Side-chain replacements in an antibody against a Selenomonas DUF739 protein

The target is a DUF739 family protein from Selenomonas, and the sequence used here may be a single domain of it. The site combines its N-terminal stretch, nearby loops and parts of its helices. The binder is an antibody Fv, numbered sequentially along each chain. All structures and binding effects here are computed estimates that no experiment has tested.

Target: MKLVSFSYDKLRGKIREVFGTQDRFAEALGMSKSTLSQKLNNSSEFTQQEMMDSMRLLKQSLTQLDEYFFTPEVRKTE

Starting design: VH: DVQLQESGPGLVKPSQSLSLTCSVTGYSITSGNRWSWIRQFPGNKLEWMGYIRFSGSTKFNPSLKSRFSITRDTSKNQFFLKLNSVTTEDTATYYCTRDLPGKFIFDFWGQGTSVTVSS VL: DIQLTQTTSSLSASLGDRVTISCRASQDLYDVLNWYQQKPDGTVKLLIYYASKLYSGVPSRFTASGSGRDYSLAISNLEQEDIATYFCQQSLKPPYTFGGGTKLEIK

Predicted starting complex, target first:
């Protein structure tokens, strides 16, 4: 059994565009830097409210939520 | 194709526990999504009861208080409901569903299983 | 809890007609509203999600619209297979809730 991993590349890009840093985004969400880092690294899950709040803060339509939070990870071997 | 199938007893006595099984084929319950129980009372009212996430964590409708739990057996690709201390008000058709949090939908439903709570 | 009201509990129409079913929410849903069809045998299928998006495999004679608190489902060119009860459902905020349903009969 393997854990599902999600790619947050689109989310990271939008965070940089709108907030500049992940730390500022975490602050806007009411979340610690370490908590956000754990979620972005697939060590814990975003809640539905956190995902919806993220879309609001990033000024993105909820129709795009699955592209930001549920894109399956494509692993590259190096 | 993803398919869900409910099974369990159709008759339960008051004060006992109701246990139902949802058997899932065509998709692993640990590969993603949430796995929900929804019931329909006589008179057509639908009530979302709760879900278990692919990770194993759960969320329940507060209306069920502490009487309700969801568990799973990942080796059999099944998830379960248990509802304690049932009354005649728990008489309903019980559905299991696949719950897609990224799209906010219940996209696949089982056929439903009728449960009557009666002496 | 978010309440969804379908004020019409049943309606009757002829084959080929167009009907509209309404759903009003107790608060703004931001389009996070879905429509389901329940056939007389109890089978439930998703028709419309995110207020207006047609689910895969659903005939295009089903359409939906709305925003804010007011949403509707329209069925054009009614067919015998459309005999069912139609439910709106919100997934904006748990507990997720359903409207009371609108039963469609073909006369």
């Amino acid at each position: 059994m393997k854990l599902v991993s999600f790619s947050y590349d689109k989310l990271r890009g939008k965070i940089r565009e709108v907030f500049g840093t992940q730390d500022r985004f975490a602050e806007a969400l009411g979340m610690s830097k370490s908590t956000l880092s754990q979620k972005l690294n697939n060590s814990s899950e975003f809640t539905q409210q956190e995902m919806m709040d993220s879309m609001r803060l990033l000024k993105q339509s909820l129709t795009q939520l699955d592209e930001y939070f549920f894109t399956p990870e494509v692993r590259k071997t190096e | 194709d993803v398919q869900l199938q409910e099974s369990g007893p159709g008759l339960v006595k008051p004060s006992q526990s109701l246990s139902l099984t949802c058997s899932v084929t065509g998709y692993s319950i640990t590969s993603g999504n949430r796995w929900s129980w929804i019931r329909q009372f006589p008179g057509n009212k639908l009530e979302w009861m709760g879900y278990i996430r692919f990770s194993g964590s759960t969320k329940f409708n507060p209306s069920l208080k502490s009487r309700f739990s969801i568990t799973r057996d990942t080796s059999k690709n099944q998830f379960f409901l248990k509802l304690n201390s049932v009354t005649t008000e728990d008489t309903a058709t019980y559905y299991c569903t696949r719950d897609l949090p990224g799209k906010f939908i219940f996209d696949f439903w089982g056929q439903g299983t009728s449960v009557t709570v009666s002496s | 809890d978010i309440q969804l009201t379908q004020t019409t509990s049943s309606l009757s129409a002829s084959l080929g007609d167009r009907v509209t079913i309404s759903c009003r929410a107790s608060q703004d849903l931001y389009d996070v509203l879905n429509w389901y069809q329940q056939k007389p045998d109890g089978t439930v299928k998703l028709l419309i999600y995110y207020a207006s998006k047609l689910y895969s495999g659903v005939p295009s004679r089903f359409t939906a619209s709305g925003s804010g608190r007011d949403y509707s489902l329209a069925i054009s060119n009614l067919e015998q297979e459309d005999i069912a009860t139609y439910f709106c459902q919100q997934s904006l905020k748990p507990p997720y809730t359903f409207g009371g349903g609108t039963k469609l009969e073909i006369k």

At the start, heavy Thr30 and Phe54 cover target Met1, Val4 and Phe6, while heavy Arg53 and Ser55 engage target Glu45. In CDR-H3, heavy Pro101 rests on target Phe70, heavy Lys103 pairs with target Asp66, and heavy Phe104 lies against target Gln48, Met52 and Leu65. Heavy Arg34 and light CDR-L3 hydrogen-bond to target Gln48, and CDR-L2 meets target Leu62 and Thr63.

Trial 1, heavy G32F + light Y96N, is expected to hurt binding badly. Heavy Gly32 in CDR-H1 only grazes target Val4, and light Tyr96 in CDR-L3 hydrogen-bonds to target Gln48. The variant cannot be placed reliably on the target. Phenylalanine may crowd the loop, or asparagine may be too short to reach Gln48. The starting sequence remains the working design.

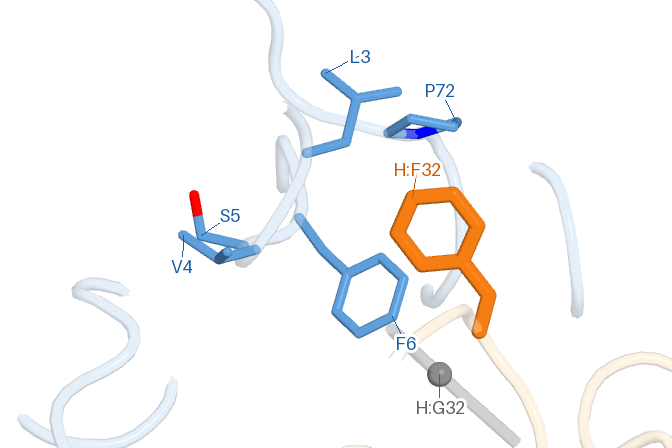
Heavy G32F near target Leu3, Val4 and Phe6, with the old side chain gray, the new one orange and target residues blue. The close-ups each come from a single predicted structure, whose polar contacts are dashed; the description keeps to bonds found in a majority of the models.

In trial 2, heavy S31R + F54L is expected to help. Heavy position 31 skims target Val4 as either serine or arginine. In CDR-H2, heavy Phe54 lies against target Val4 and Phe6, whereas leucine meets Leu3 and Val4. A smaller aliphatic group may nest better among these branched side chains, although the replacements are not separated. Both enter the working design.

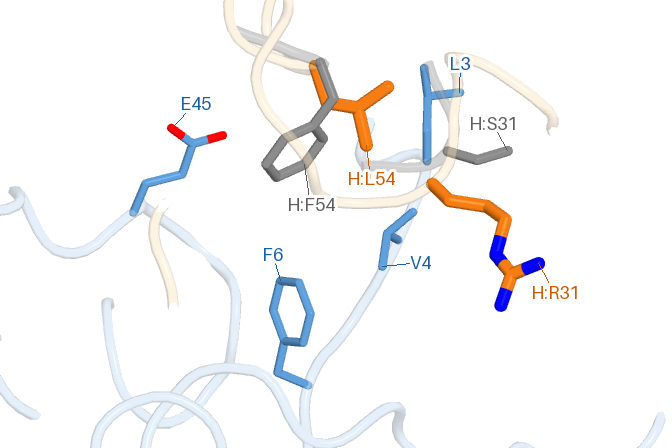
Heavy F54L and S31R beside target Leu3, Val4, Phe6 and Glu45.

Heavy S55A + G102Y, in trial 3, should hurt considerably. In the working design, heavy Ser55 lightly touches target Glu45, and heavy Gly102 in CDR-H3 sits at the edge of target Leu65, Asp66 and Phe70. No dependable complex emerges afterward. Alanine removes a hydroxyl, while tyrosine adds a large ring where there may be little room. Neither is kept.

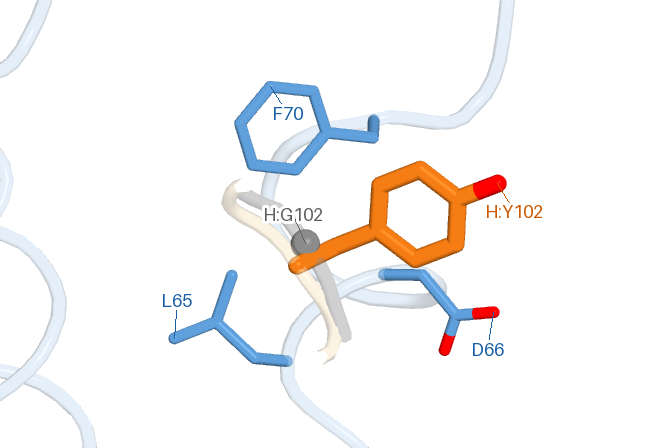
Heavy G102Y with target Leu65, Asp66 and Phe70.

Trial 4 tries heavy R31L + G102N, which is also expected to hurt a great deal. Heavy Arg31 and Gly102 make only glancing contacts, and the variant's position on the target is uncertain. If the smaller, polar asparagine is responsible, the loop may need glycine's compactness or backbone freedom. The pair is dropped.

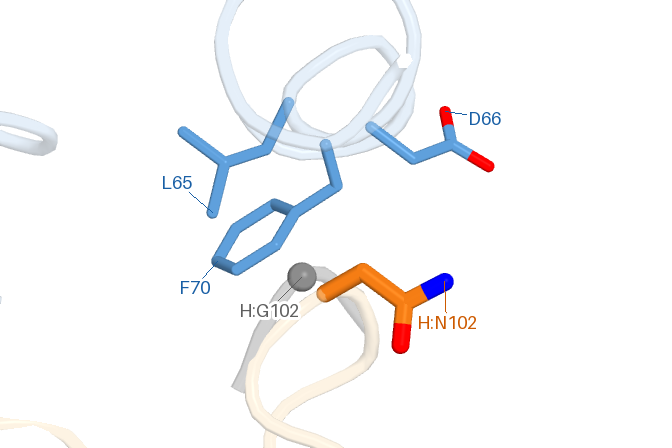
Heavy G102N next to target Leu65, Asp66 and Phe70.

For heavy R53G + S55P, trial 5, the expectation is that binding is hurt. Both original CDR-H2 residues lightly contact target Glu45. Heavy Gly53 has no lasting contact, and heavy Pro55 leans on target Leu3 instead. That nonpolar contact may not make up for removing a positive charge and a hydroxyl near the glutamate. The working design stands.

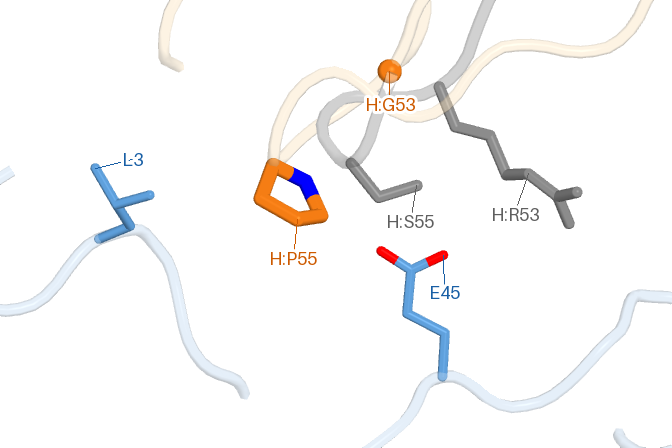
Heavy S55P and R53G with target Leu3 and Glu45.

Trial 6 combines heavy G102I + F104M and is expected to hurt severely. Heavy Phe104 covers the hydrophobic patch of target Met52, Leu62 and Leu65, but the variant gives no trustworthy arrangement to compare. Methionine keeps the nonpolar character, so the branched isoleucine in place of glycine is a plausible, unproven culprit. Both are set aside.

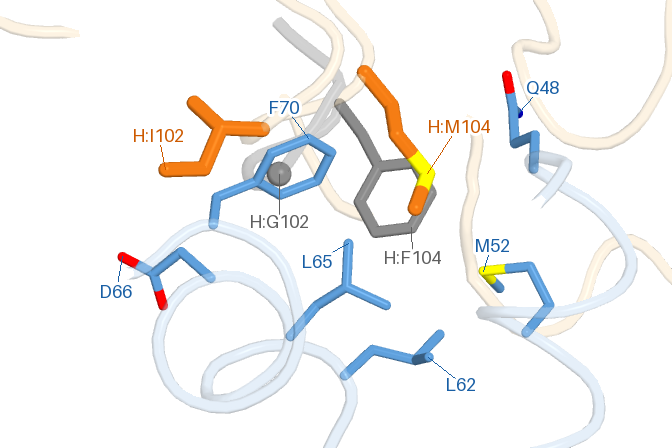
Heavy F104M and G102I among target Gln48, Met52, Leu62, Leu65, Asp66 and Phe70.

With heavy R31E + G102P in trial 7, binding is again expected to be hurt badly. The light contacts of heavy Arg31 with target Val4 and of heavy Gly102 around target Asp66 give way to an unresolved placement. Glutamate reverses a charge, while proline restricts the backbone and removes its amide hydrogen, which could distort CDR-H3. Neither is retained.

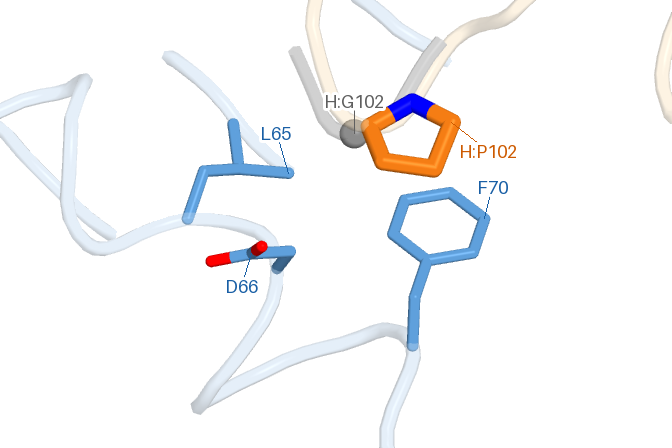
Heavy G102P facing target Leu65, Asp66 and Phe70.

Trial 8, heavy F104L alone, is expected to help. The phenylalanine contacts target Met52, Leu62 and Leu65, while leucine settles against Gln48 and Leu65. Heavy Gly102 also gains a backbone-to-backbone hydrogen bond with target Asp66. The smaller side chain may let CDR-H3 seat more closely while still covering nonpolar surface. Heavy Leu104 joins the working design.

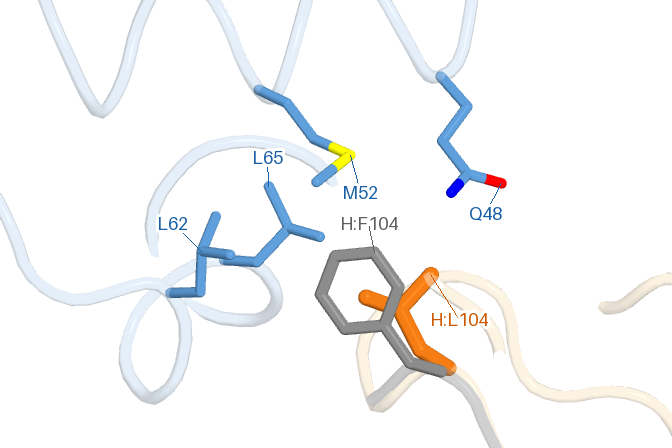
Heavy F104L with target Gln48, Met52, Leu62 and Leu65.

Heavy L54I, in trial 9, leaves predicted binding about the same. Leucine here rests on target Val4, and isoleucine on target Met1. Moving the branch point seems to trade one hydrophobic contact along the N-terminal stretch for a comparable one. Leucine stays.

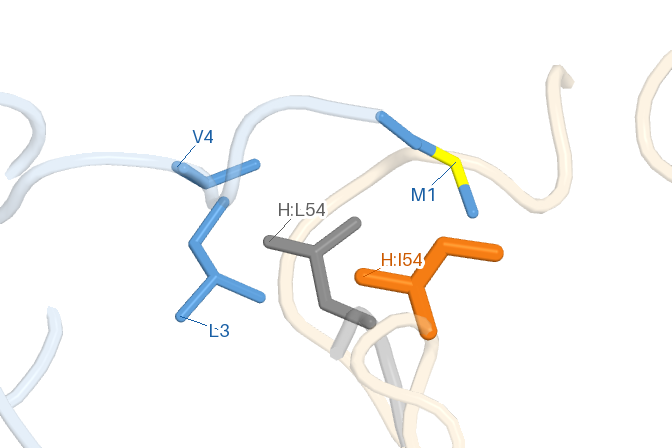
Heavy L54I alongside target Met1, Leu3 and Val4.

In trial 10, heavy S55L + light L92F is expected to help. Heavy Ser55 hydrogen-bonds to target Glu45, whereas leucine lies along Ser44 and Glu45 and bonds to Glu45 through its backbone. Light Phe92 preserves the leucine's backbone bond to target Gln48 and its contact with Met52. Elsewhere, heavy Thr30 gains contact with target Leu3 and hydrogen bonds to the backbone of Lys2 and Val4, while heavy Gly102 loses its bond to target Asp66. Closer pairing with the N-terminal stretch may explain the gain, but neither replacement can be credited alone. Both are carried forward.

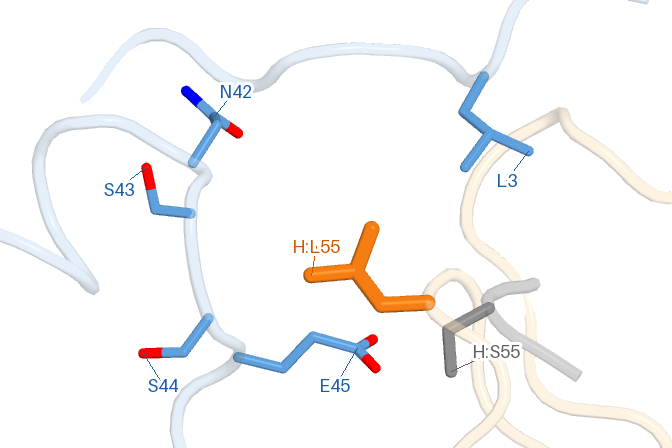
Heavy S55L near target Leu3, Ser44 and Glu45.

Trial 11, heavy K103Y + F106L, is expected to hurt substantially. Heavy Lys103 forms a salt bridge with target Asp66. With tyrosine, the antibody sits differently and this residue merely brushes target Val4 and Glu45. Heavy position 106 has no persistent target contact either way, which points toward the lost charge pair. The variant is discarded.

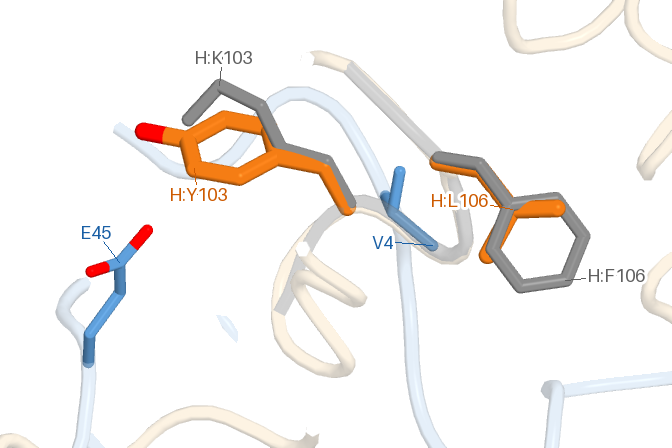
Heavy K103Y and F106L with target Val4 and Glu45, the old binder laid onto the new pose.

Little change in binding is expected from heavy F106L + light P94H in trial 12. Heavy position 106 still makes no regular contact. Light His94 reaches target Gln48, which the proline does not. Heavy Arg34 gains a hydrogen bond to Gln48 and heavy Leu104 meets target Met52, but light Phe92 loses its backbone bond to Gln48. These shifts may cancel, and the working design is unchanged.

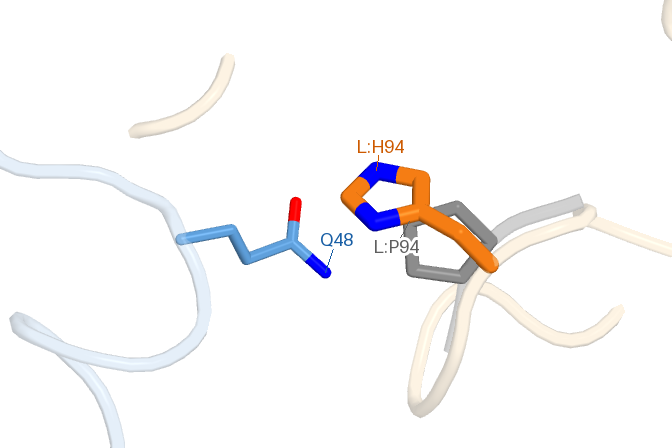
Light P94H beside target Gln48.

Trial 13, heavy R31F + light Y50F, is predicted to be about neutral. Heavy position 31 still only skims target Val4. Light Phe50 in CDR-L2 covers target Leu62 and Thr63 as tyrosine does, suggesting that the ring matters more than the hydroxyl. The backbone bond from heavy Gly102 to target Asp66 returns without a net benefit. Neither replacement is adopted.

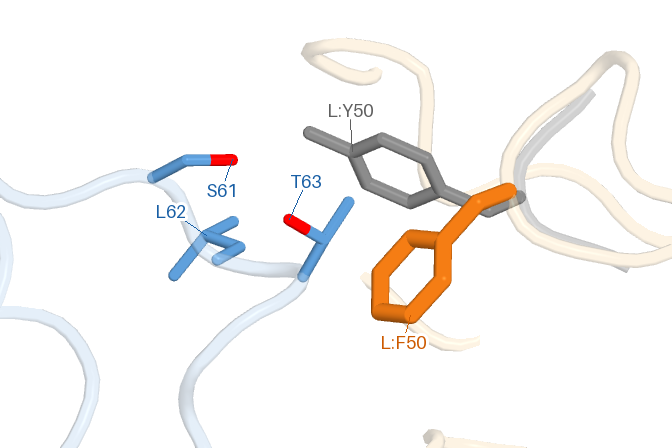
Light Y50F against target Ser61, Leu62 and Thr63.

Heavy R31G, in trial 14, is expected neither to help nor to hurt. Glycine grazes target Val4 just as arginine does. The side chain therefore seems dispensable, which indirectly favors heavy F54L as the source of the gain in trial 2. Arginine remains.

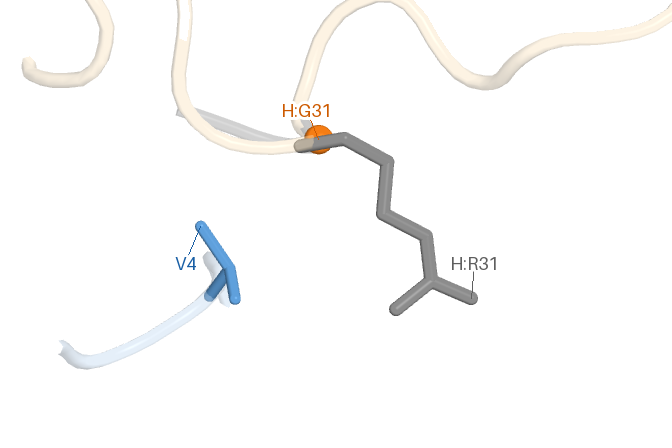
Heavy R31G near target Val4.

Trial 15 makes heavy L100D + light K53R, a pair expected to hurt. Heavy Leu100 has no sustained target contact, but aspartate puts a negative charge close to target Asp66. Light Arg53 rests on target Thr63 as lysine does, and heavy Thr30 loses its bond to the backbone of target Lys2. Repulsion between the aspartates is a likely contributor, though it is not isolated. The pair is not kept.

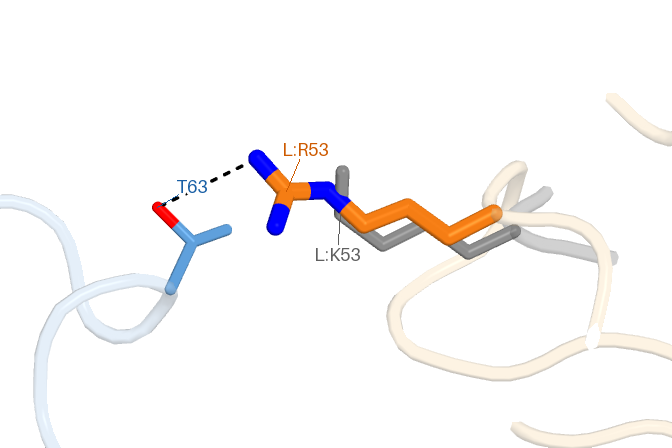
Light K53R next to target Thr63.

On its own, heavy K103Y is expected to hurt sharply in trial 16. The salt bridge to target Asp66 disappears, the antibody shifts to another orientation, and tyrosine makes only faint contact with target Val4. This replacement is enough to reproduce the kind of loss seen in trial 11, suggesting that the charge pair helps position the antibody. Lysine is retained.

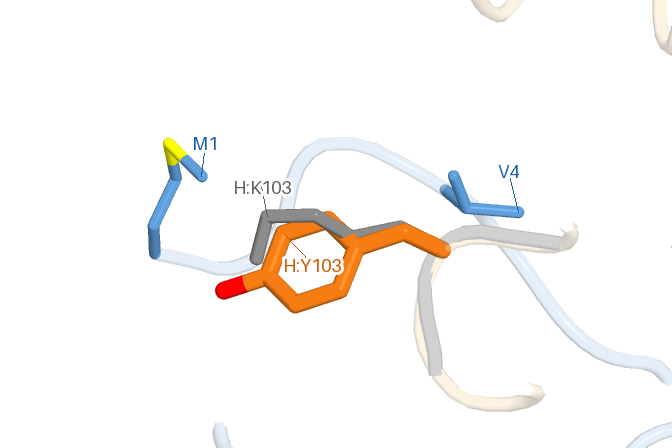
Heavy K103Y with target Met1 and Val4, the old binder laid onto the new pose.

Trial 17, heavy G102Y alone, is expected to hurt greatly. Glycine only borders target Leu65, Asp66 and Phe70, while tyrosine presses against Asp66 and Phe70. Meanwhile heavy Thr30 loses its contact with target Leu3 and its bonds to Lys2 and Val4. Added bulk here may lever CDR-H1 away from the N-terminal stretch, costing more than the ring gains. Glycine stays.

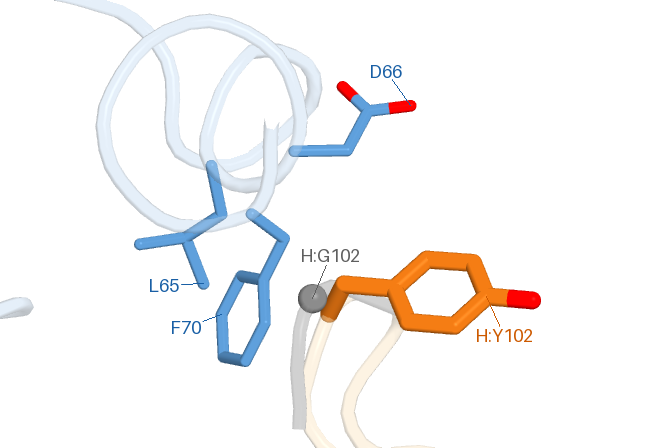
Heavy G102Y against target Leu65, Asp66 and Phe70.

In trial 18, heavy G102I + L104D is expected to hurt severely. Heavy Gly102 lies close to target Asp66 and heavy Leu104 rests on target Gln48 and Leu65, but the variant has no reliable placement. Isoleucine may crowd the loop, and aspartate would bring charge onto a largely nonpolar patch near an acidic residue. Neither is taken up.

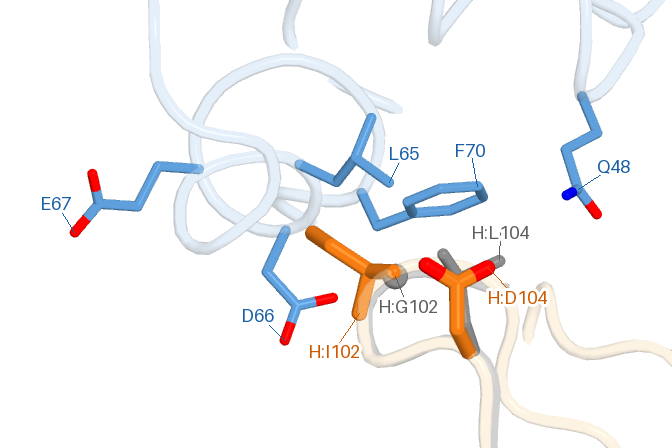
Heavy G102I and L104D with target Gln48, Leu65, Asp66 and Phe70, the variant laid onto the earlier design's pose.

The best design overall comes from trial 10 and carries heavy S31R + F54L + S55L + F104L with light L92F. It is predicted to bind far better than the start, with a confidently modeled interface.

Final design: VH: DVQLQESGPGLVKPSQSLSLTCSVTGYSITRGNRWSWIRQFPGNKLEWMGYIRLLGSTKFNPSLKSRFSITRDTSKNQFFLKLNSVTTEDTATYYCTRDLPGKLIFDFWGQGTSVTVSS VL: DIQLTQTTSSLSASLGDRVTISCRASQDLYDVLNWYQQKPDGTVKLLIYYASKLYSGVPSRFTASGSGRDYSLAISNLEQEDIATYFCQQSFKPPYTFGGGTKLEIK

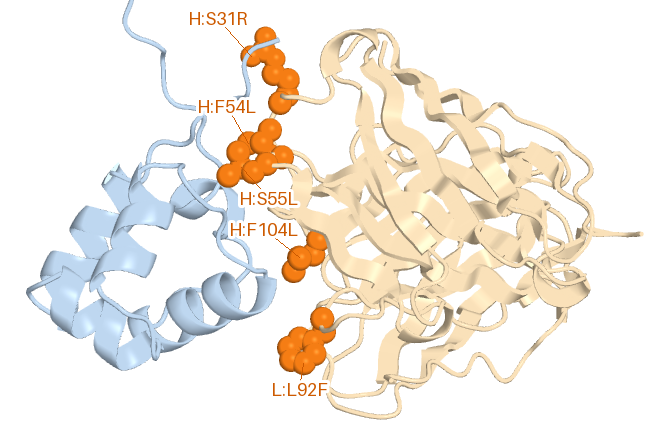
The whole final complex, with the target pale blue, the binder pale orange and side chains that differ from the start as orange spheres.

Against this target, the predictions favor a compact CDR-H3 with glycine at heavy 102, lysine at heavy 103 to pair with target Asp66, and leucine over phenylalanine at heavy 104 against target Gln48 and Leu65. Along the target's N-terminal stretch, they favor hydrogen bonds from heavy Thr30 and leucine or isoleucine at heavy 54. Target Glu45 is met by the positive charge of heavy Arg53 and the backbones of heavy Leu54 and Leu55. On the light chain, the favored arrangement has Tyr96 and the backbones of Ser91 and Phe92 bonding to target Gln48, with an aromatic ring at light 50 over target Leu62 and Thr63. Heavy 31 appears tolerant.

The predictions argue most directly against tyrosine at heavy 102 or 103, and every other variant that replaces heavy Gly102 also fares far worse. Paired replacements give less certain warnings against placing acidic residues near target Asp66, stripping the polar groups that face target Glu45, and enlarging heavy Gly32 while shortening light Tyr96.